The starting design is an 84-residue minibinder that lays three helices against DnaJ homolog subfamily C member 18 from Entelegynae.

Target: MPPHNDSPGSSQFRKRKPTEESTSTSDDVNTESASAYTEEQLKAVEQIRKCKDYYEILGVAKDAGESELRKQYKKLALQFHPDKNKSPGAVEAFKGITIFVFKVFK

Starting binder: DFEEMIMKLSAKQLAFFSEFLEIIMDYLDEEDASGIDKEKIKELFVRALIEFLKKILNIDDEEELKKILRKIYRKIYKEVILNQ

Predicted complex (target, then binder):
């Protein structure tokens, strides 16, 4: 029997979703079909294209740990996913973010 | 050069690459908590990400992209999780 619990099994109790009673948000996510993108999405894309400091874009310090970078990348990936953000330049902006994070990841 | 390969991705290909990257990031977040040697695991994940990138550059079909993602994910799962 191993003396230290280095097994991944210690994380099997991490499945906690106490906020499942959240209101019915399905009608808030309306069709999104009227317009391919919002002004907010376009502004976010334009800010990334203007800002060349990807640490600032991710909202982390330059000495931030990898865990914080991964957390912020996941947030931006949801915001700039090609299925959700179809504004002009969104794909290019997302490529830049992805390249930067992959560089740091290596 | 992975930068050039990422710049060549279509929107759909980029979405699948990002999905795979996020899956790997989730694994690394769990390993951070467990204190396992992350450098060895990261090397395996980097190779897998580059392999995935090379394979999807010539594929525009969504179903084929899904198959490739599943295939590489299973391969990594066996190598990382089962081959301790």
């Amino acid at each position: 029997m191993p003396p230290h619990n280095d097994s991944p099994g210690s994380s099997q109790f991490r499945k906690r979703k106490p906020t499942e009673e959240s209101t019915s948000t399905s009608d808030d996510v309306n069709t999104e079909s009227a317009s391919a993108y919002t002004e907010e999405q376009l502004k976010a894309v334009e800010q990334i294209r203007k800002c060349k400091d990807y640490y600032e874009i991710l909202g982390v310090a330059k000495d931030a740990g990898e865990s914080e970078l991964r957390k912020q990348y996941k947030k931006l990936a949801l915001q700039f996913h090609p299925d959700k953000n179809k504004s002009p330049g969104a794909v290019e902006a997302f490529k830049g973010i992805t390249i930067f994070v992959f560089k740091v990841f290596k | 050069d992975f930068e050039e390969m990422i710049m060549k991705l279509s929107a759909k290909q980029l979405a699948f690459f990002s999905e795979f990257l996020e899956i790997i990031m989730d694994y690394l977040d769990e390993e951070d908590a467990s204190g396992i040697d992350k450098e060895k695991i990261k090397e395996l994940f980097v190779r897998a990400l580059i392999e995935f990138l090379k394979k999807i550059l010539n594929i525009d079909d969504e179903e084929e992209l899904k198959k490739i993602l599943r295939k590489i994910y299973r391969k990594i799962y066996k190598e990382v999780i089962l081959n301790q």

Its first helix lies along target residues Lys95 to Lys106. The second stretches from target Pro82 past Phe94 and Tyr73 to Arg70, and the third covers target Phe102 and Phe105. None of these binders has been made or tested, so all structures and binding effects are predictions. Each candidate is compared with the parent, the best design so far, and substitutions always refer to the binder.

## Candidate 1

Does M7D make the binder bind the target better?

Result: No, predicted binding stays about the same. Asp7 loses methionine's packing against target Lys95 and Ile99 but keeps the backbone hydrogen bond to Lys95, which needs no particular side chain.

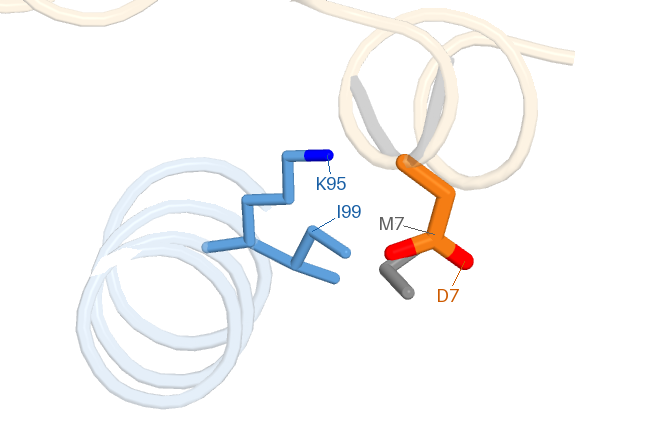
M7D near target Lys95 and Ile99, with the old side chain gray, the new one orange and target residues blue. Only one of the repeated predictions is pictured each time, with dashes for its possible hydrogen bonds; the discussion ignores those that don't recur across predictions.

## Candidate 2

Does E30D improve complementarity at the interface?

Result: No, modelled binding is essentially unchanged. Neither acid holds a steady target contact. Binder Asp32 loses its salt bridge to target Arg70, at no apparent cost.

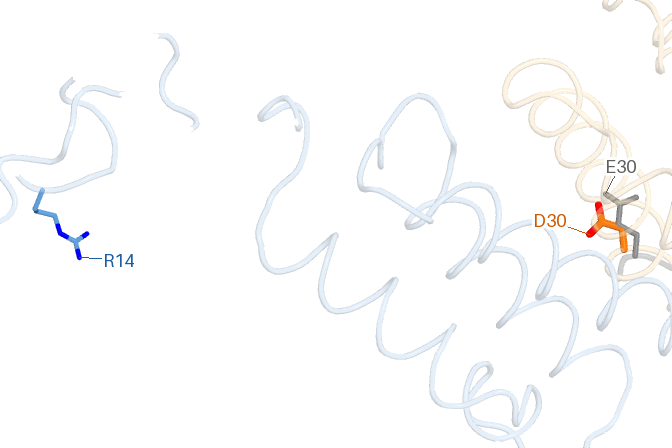
E30D, shown with target Arg14.

## Candidate 3

Is the L14Y/D26F variant a weaker or stronger partner?

Result: Far weaker, by prediction. Tyr14 keeps leucine's packing on target Phe94 and Lys95 and adds hydrogen bonds to Thr98 and the Phe94 backbone. However, Phe26 gives up aspartate's salt bridge to target Lys74, and binder Ser18 loses its hydrogen bond to target Tyr73. Either substitution could be responsible.

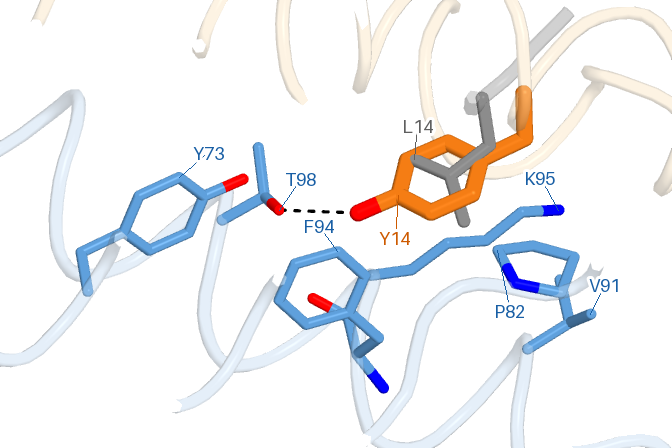
L14Y among target Tyr73, Pro82, Phe94, Lys95 and Thr98.

## Candidate 4

Is the binder worse than its parent after E3D/L28V?

Result: No, it is expected to bind about equally. Asp3 retains the salt bridge to target Lys103, and Val28 still touches target Arg70 and Phe105. Shorter side chains of similar chemistry seem sufficient.

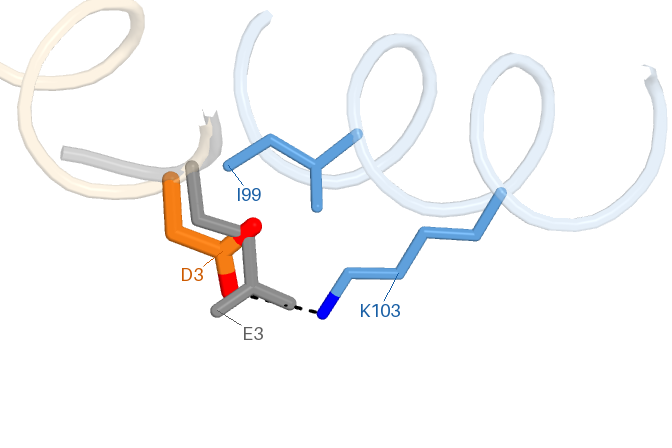
E3D beside target Ile99 and Lys103.

## Candidate 5

Is I6M likely to make the binder stickier?

Result: No, predicted affinity hardly moves. Met6 stays against target Ile99 and trades Lys95 for Thr98, suggesting that either hydrophobic shape fits.

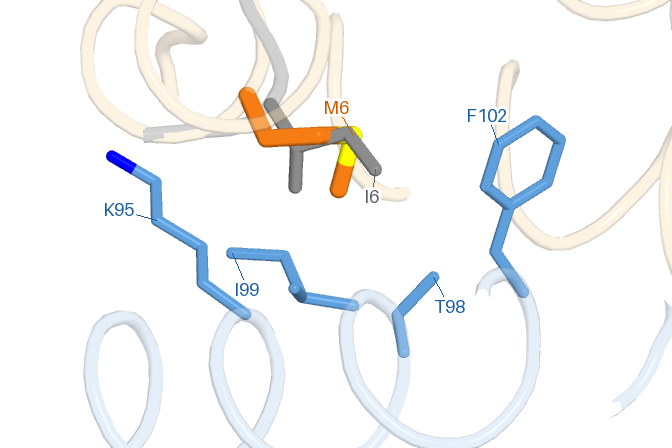
I6M near target Lys95, Thr98, Ile99 and Phe102.

## Candidate 6

Does M25D/L28Q help the binder bind?

Result: No, predicted binding is far worse, and the binder cannot be placed reliably. In the parent, Met25 rests on target Arg70, Tyr73 and Lys74, and Leu28 on Arg70 and Phe105. Polar replacements probably suit these rings and long side-chain stems poorly, though their separate effects are unknown.

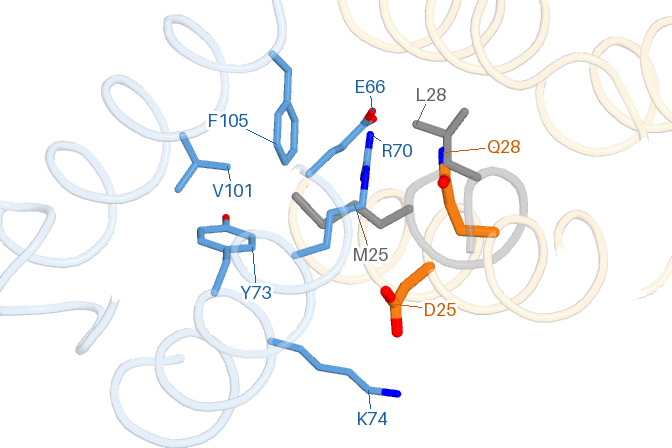
M25D/L28Q with target Arg70, Tyr73, Lys74, Val101 and Phe105.

## Candidate 7

Does I24V improve the fit to the target?

Result: No, computed binding is about the same. Valine is one carbon smaller than isoleucine, yet still reaches target Phe105.

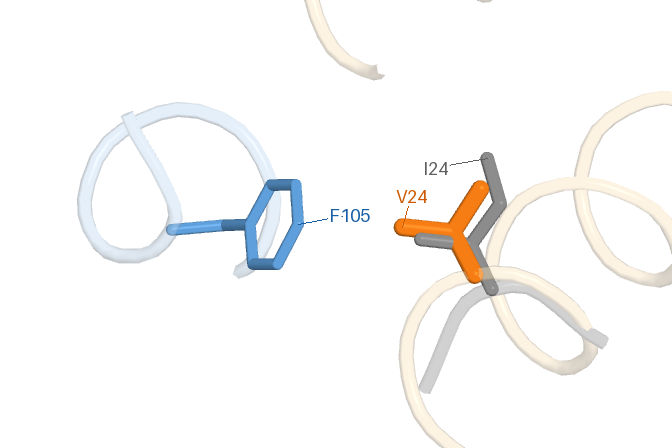
I24V beside target Phe105.

## Candidate 8

Is the K12Y/E22F variant a weaker or stronger partner?

Result: Weaker, the prediction suggests. Lys12 had no steady contact, whereas Tyr12 touches target Pro82 and hydrogen-bonds to Asp83. Phe22 presses on target Tyr73, Lys74 and Ala77, which glutamate only grazed. Binder Ser18 again loses its hydrogen bond to Tyr73, so the added bulk may disturb the existing fit.

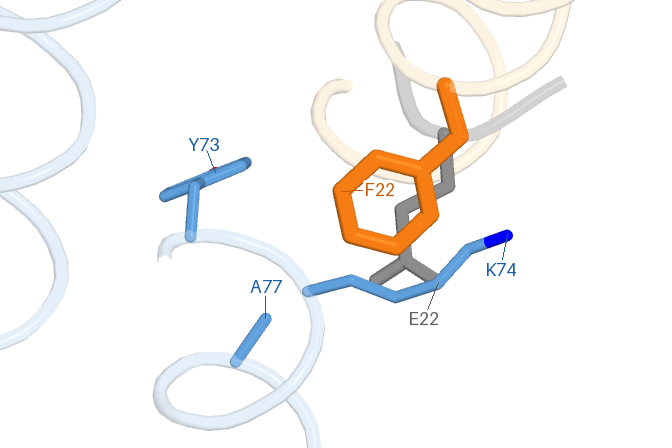
E22F next to target Tyr73, Lys74 and Ala77.

## Candidate 9

Does L14Y/D26Q leave the binder worse than its parent?

Result: Yes, it is predicted to bind worse, though the drop is smaller than with L14Y/D26F. Tyr14 again hydrogen-bonds to target Phe94 and Thr98, and the link from binder Ser18 to target Tyr73 again disappears. Gln26 replaces the salt bridge to target Lys74 with a hydrogen bond. Since only position 26 distinguishes the two candidates, a polar partner for that lysine seems preferable to a ring.

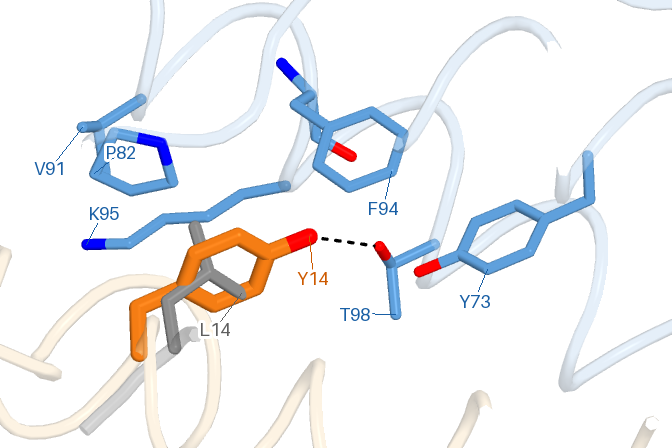
L14Y with target Tyr73, Val91, Phe94, Lys95 and Thr98.

## Candidate 10

Is E3V/D29E likely to make the binder stickier?

Result: No, modelled binding is little changed. Val3 keeps touching target Ile99 but cannot form the salt bridge to Lys103. Glu29 still pairs with target Arg70, and exchanges the Lys74 salt bridge for a hydrogen bond to Ser67. The lost pairings may be dispensable or offset by new contacts.

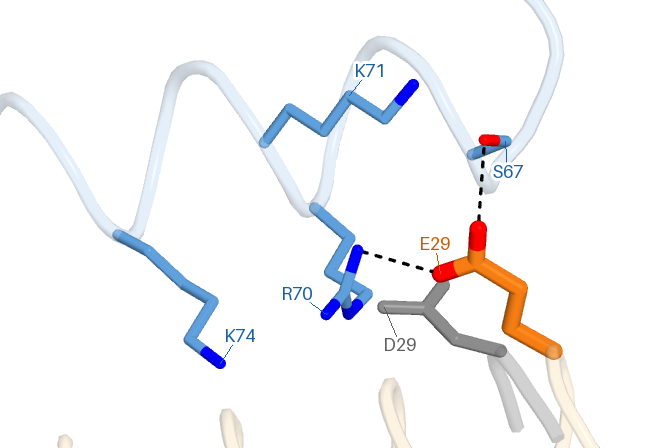
D29E among target Ser67, Arg70, Lys71 and Lys74.

## Candidate 11

Does A15G/M25F make the binder bind better?

Result: Yes, predicted binding goes up, and this becomes the parent. Gly15 only brushes target Pro82, where alanine packed. Phe25 keeps methionine's contacts with target Arg70 and Tyr73, draws back from Lys74 and reaches Val101 and Phe105. A broad ring plausibly fills this hydrophobic patch better, but neither substitution is tried alone.

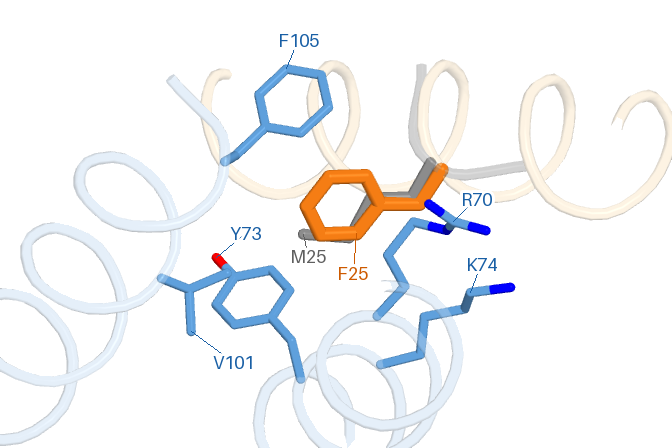
M25F amid target Arg70, Tyr73, Lys74, Val101 and Phe105.

## Candidate 12

Does F45Y/V46I improve complementarity?

Result: No, computed binding stays level with the new parent. Phe45 scarcely met target Phe105, and Tyr45 makes no lasting contact. Ile46 covers target Phe105 and Lys106 as valine did.

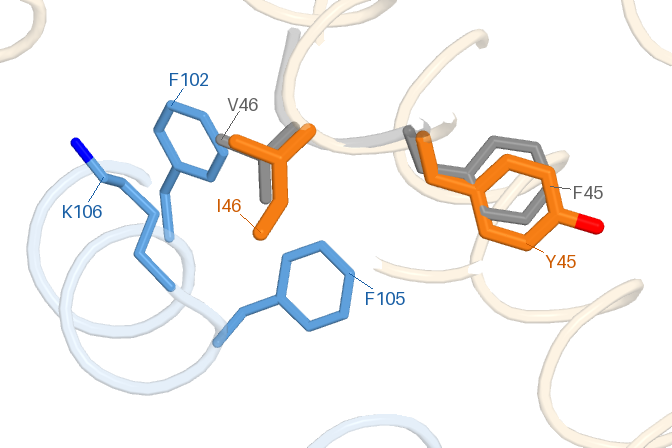
F45Y/V46I near target Phe102, Phe105 and Lys106.

## Candidate 13

Is the F2D variant a weaker or stronger partner?

Result: Stronger, by prediction, so F2D joins A15G/M25F in the parent. Phe2 lay against target Phe102, Lys103 and Lys106. Asp2 still touches Phe102 and forms a salt bridge with Lys106. Near the binder's tip and facing lysines, a negative charge probably serves better than a hydrophobic ring.

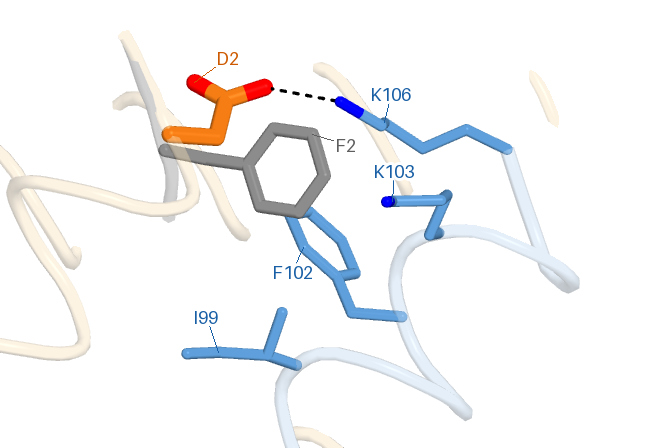
F2D with target Ile99, Phe102, Lys103 and Lys106.

## Candidate 14

Is the binder worse than its parent after E3D?

Result: No, it is expected to bind about the same. Like glutamate, Asp3 touches target Ile99 and pairs with Lys103, so the acid's length seems unimportant.

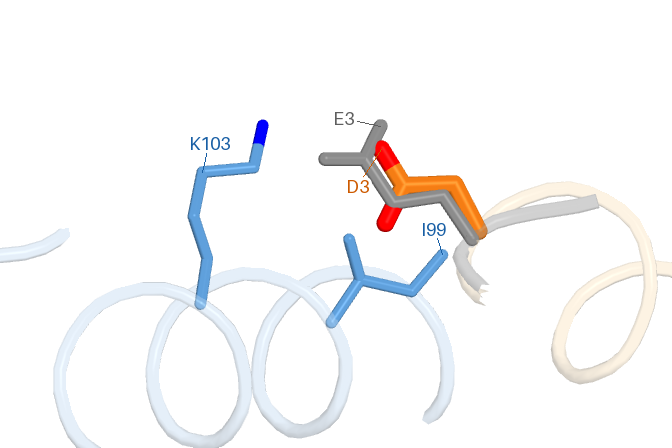
E3D alongside target Ile99 and Lys103.

## Candidate 15

Is A11Y likely to make the binder stickier?

Result: No, it is predicted to be far less sticky, with no dependable binding position. Ala11 sits directly against the target loop at Pro82, where a tyrosine ring probably has no room.

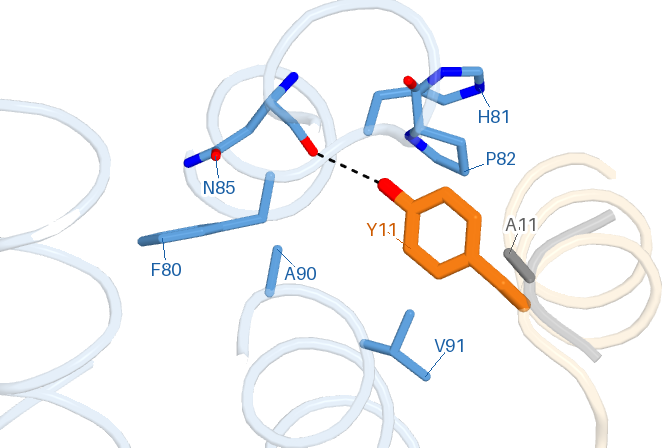
A11Y near target Phe80, His81, Pro82, Asn85 and Val91.

## Candidate 16

Does E3D/L57R make the binder bind better?

Result: No, modelled binding stays about the same. Asp3 preserves the contacts with target Ile99 and Lys103. Position 57, on the third helix, has no steady hold on the target as leucine or arginine.

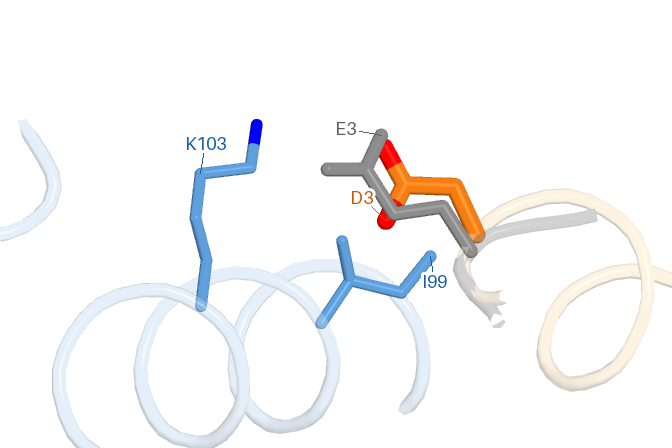
E3D facing target Ile99 and Lys103.

## The best design

The best design carries F2D/A15G/M25F and is predicted to bind far better than the start.

Final binder: DDEEMIMKLSAKQLGFFSEFLEIIFDYLDEEDASGIDKEKIKELFVRALIEFLKKILNIDDEEELKKILRKIYRKIYKEVILNQ

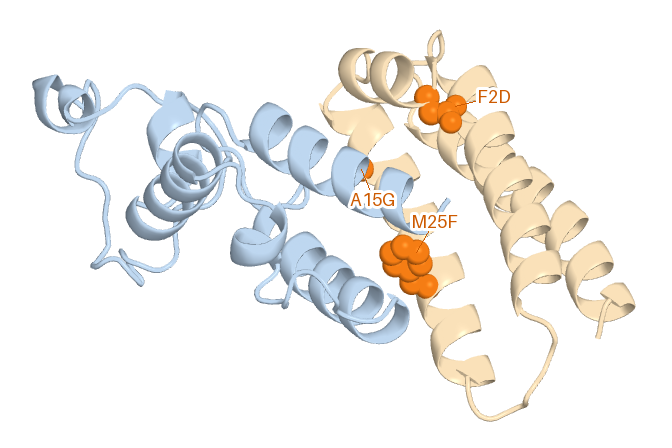
The final complex, with the target pale blue, the binder pale orange and the side chains that differ from the start as orange spheres.

## What this target wants

The predictions favor a hydrophobic center bordered by acids. Binder Phe25 and Leu28 cover the patch around target Arg70 and Phe105, while Leu14, Phe17, Leu21, Val46, Leu49 and Ile50 pack on the target surface formed by Tyr73, Phe94, Thr98, Phe102 and Phe105. Conservative hydrophobic swaps appear tolerated at binder positions 6, 24, 28 and 46.

At the edges, binder Asp2 suits target Lys106, and binder Asp26, Asp29 and Asp32 meet target Lys74 and Arg70. Binder positions 3 and 7 are more forgiving. Position 11 appears to need a small side chain, and binder Ser18 keeps its hydrogen bond to target Tyr73 in the best design.

The predictions argue against a large ring at binder position 11, polar residues at 25 and 28 together, tyrosine at 14 combined with loss of the acid at 26, and aromatics at both 12 and 22. Extra contacts alone do not guarantee better predicted binding.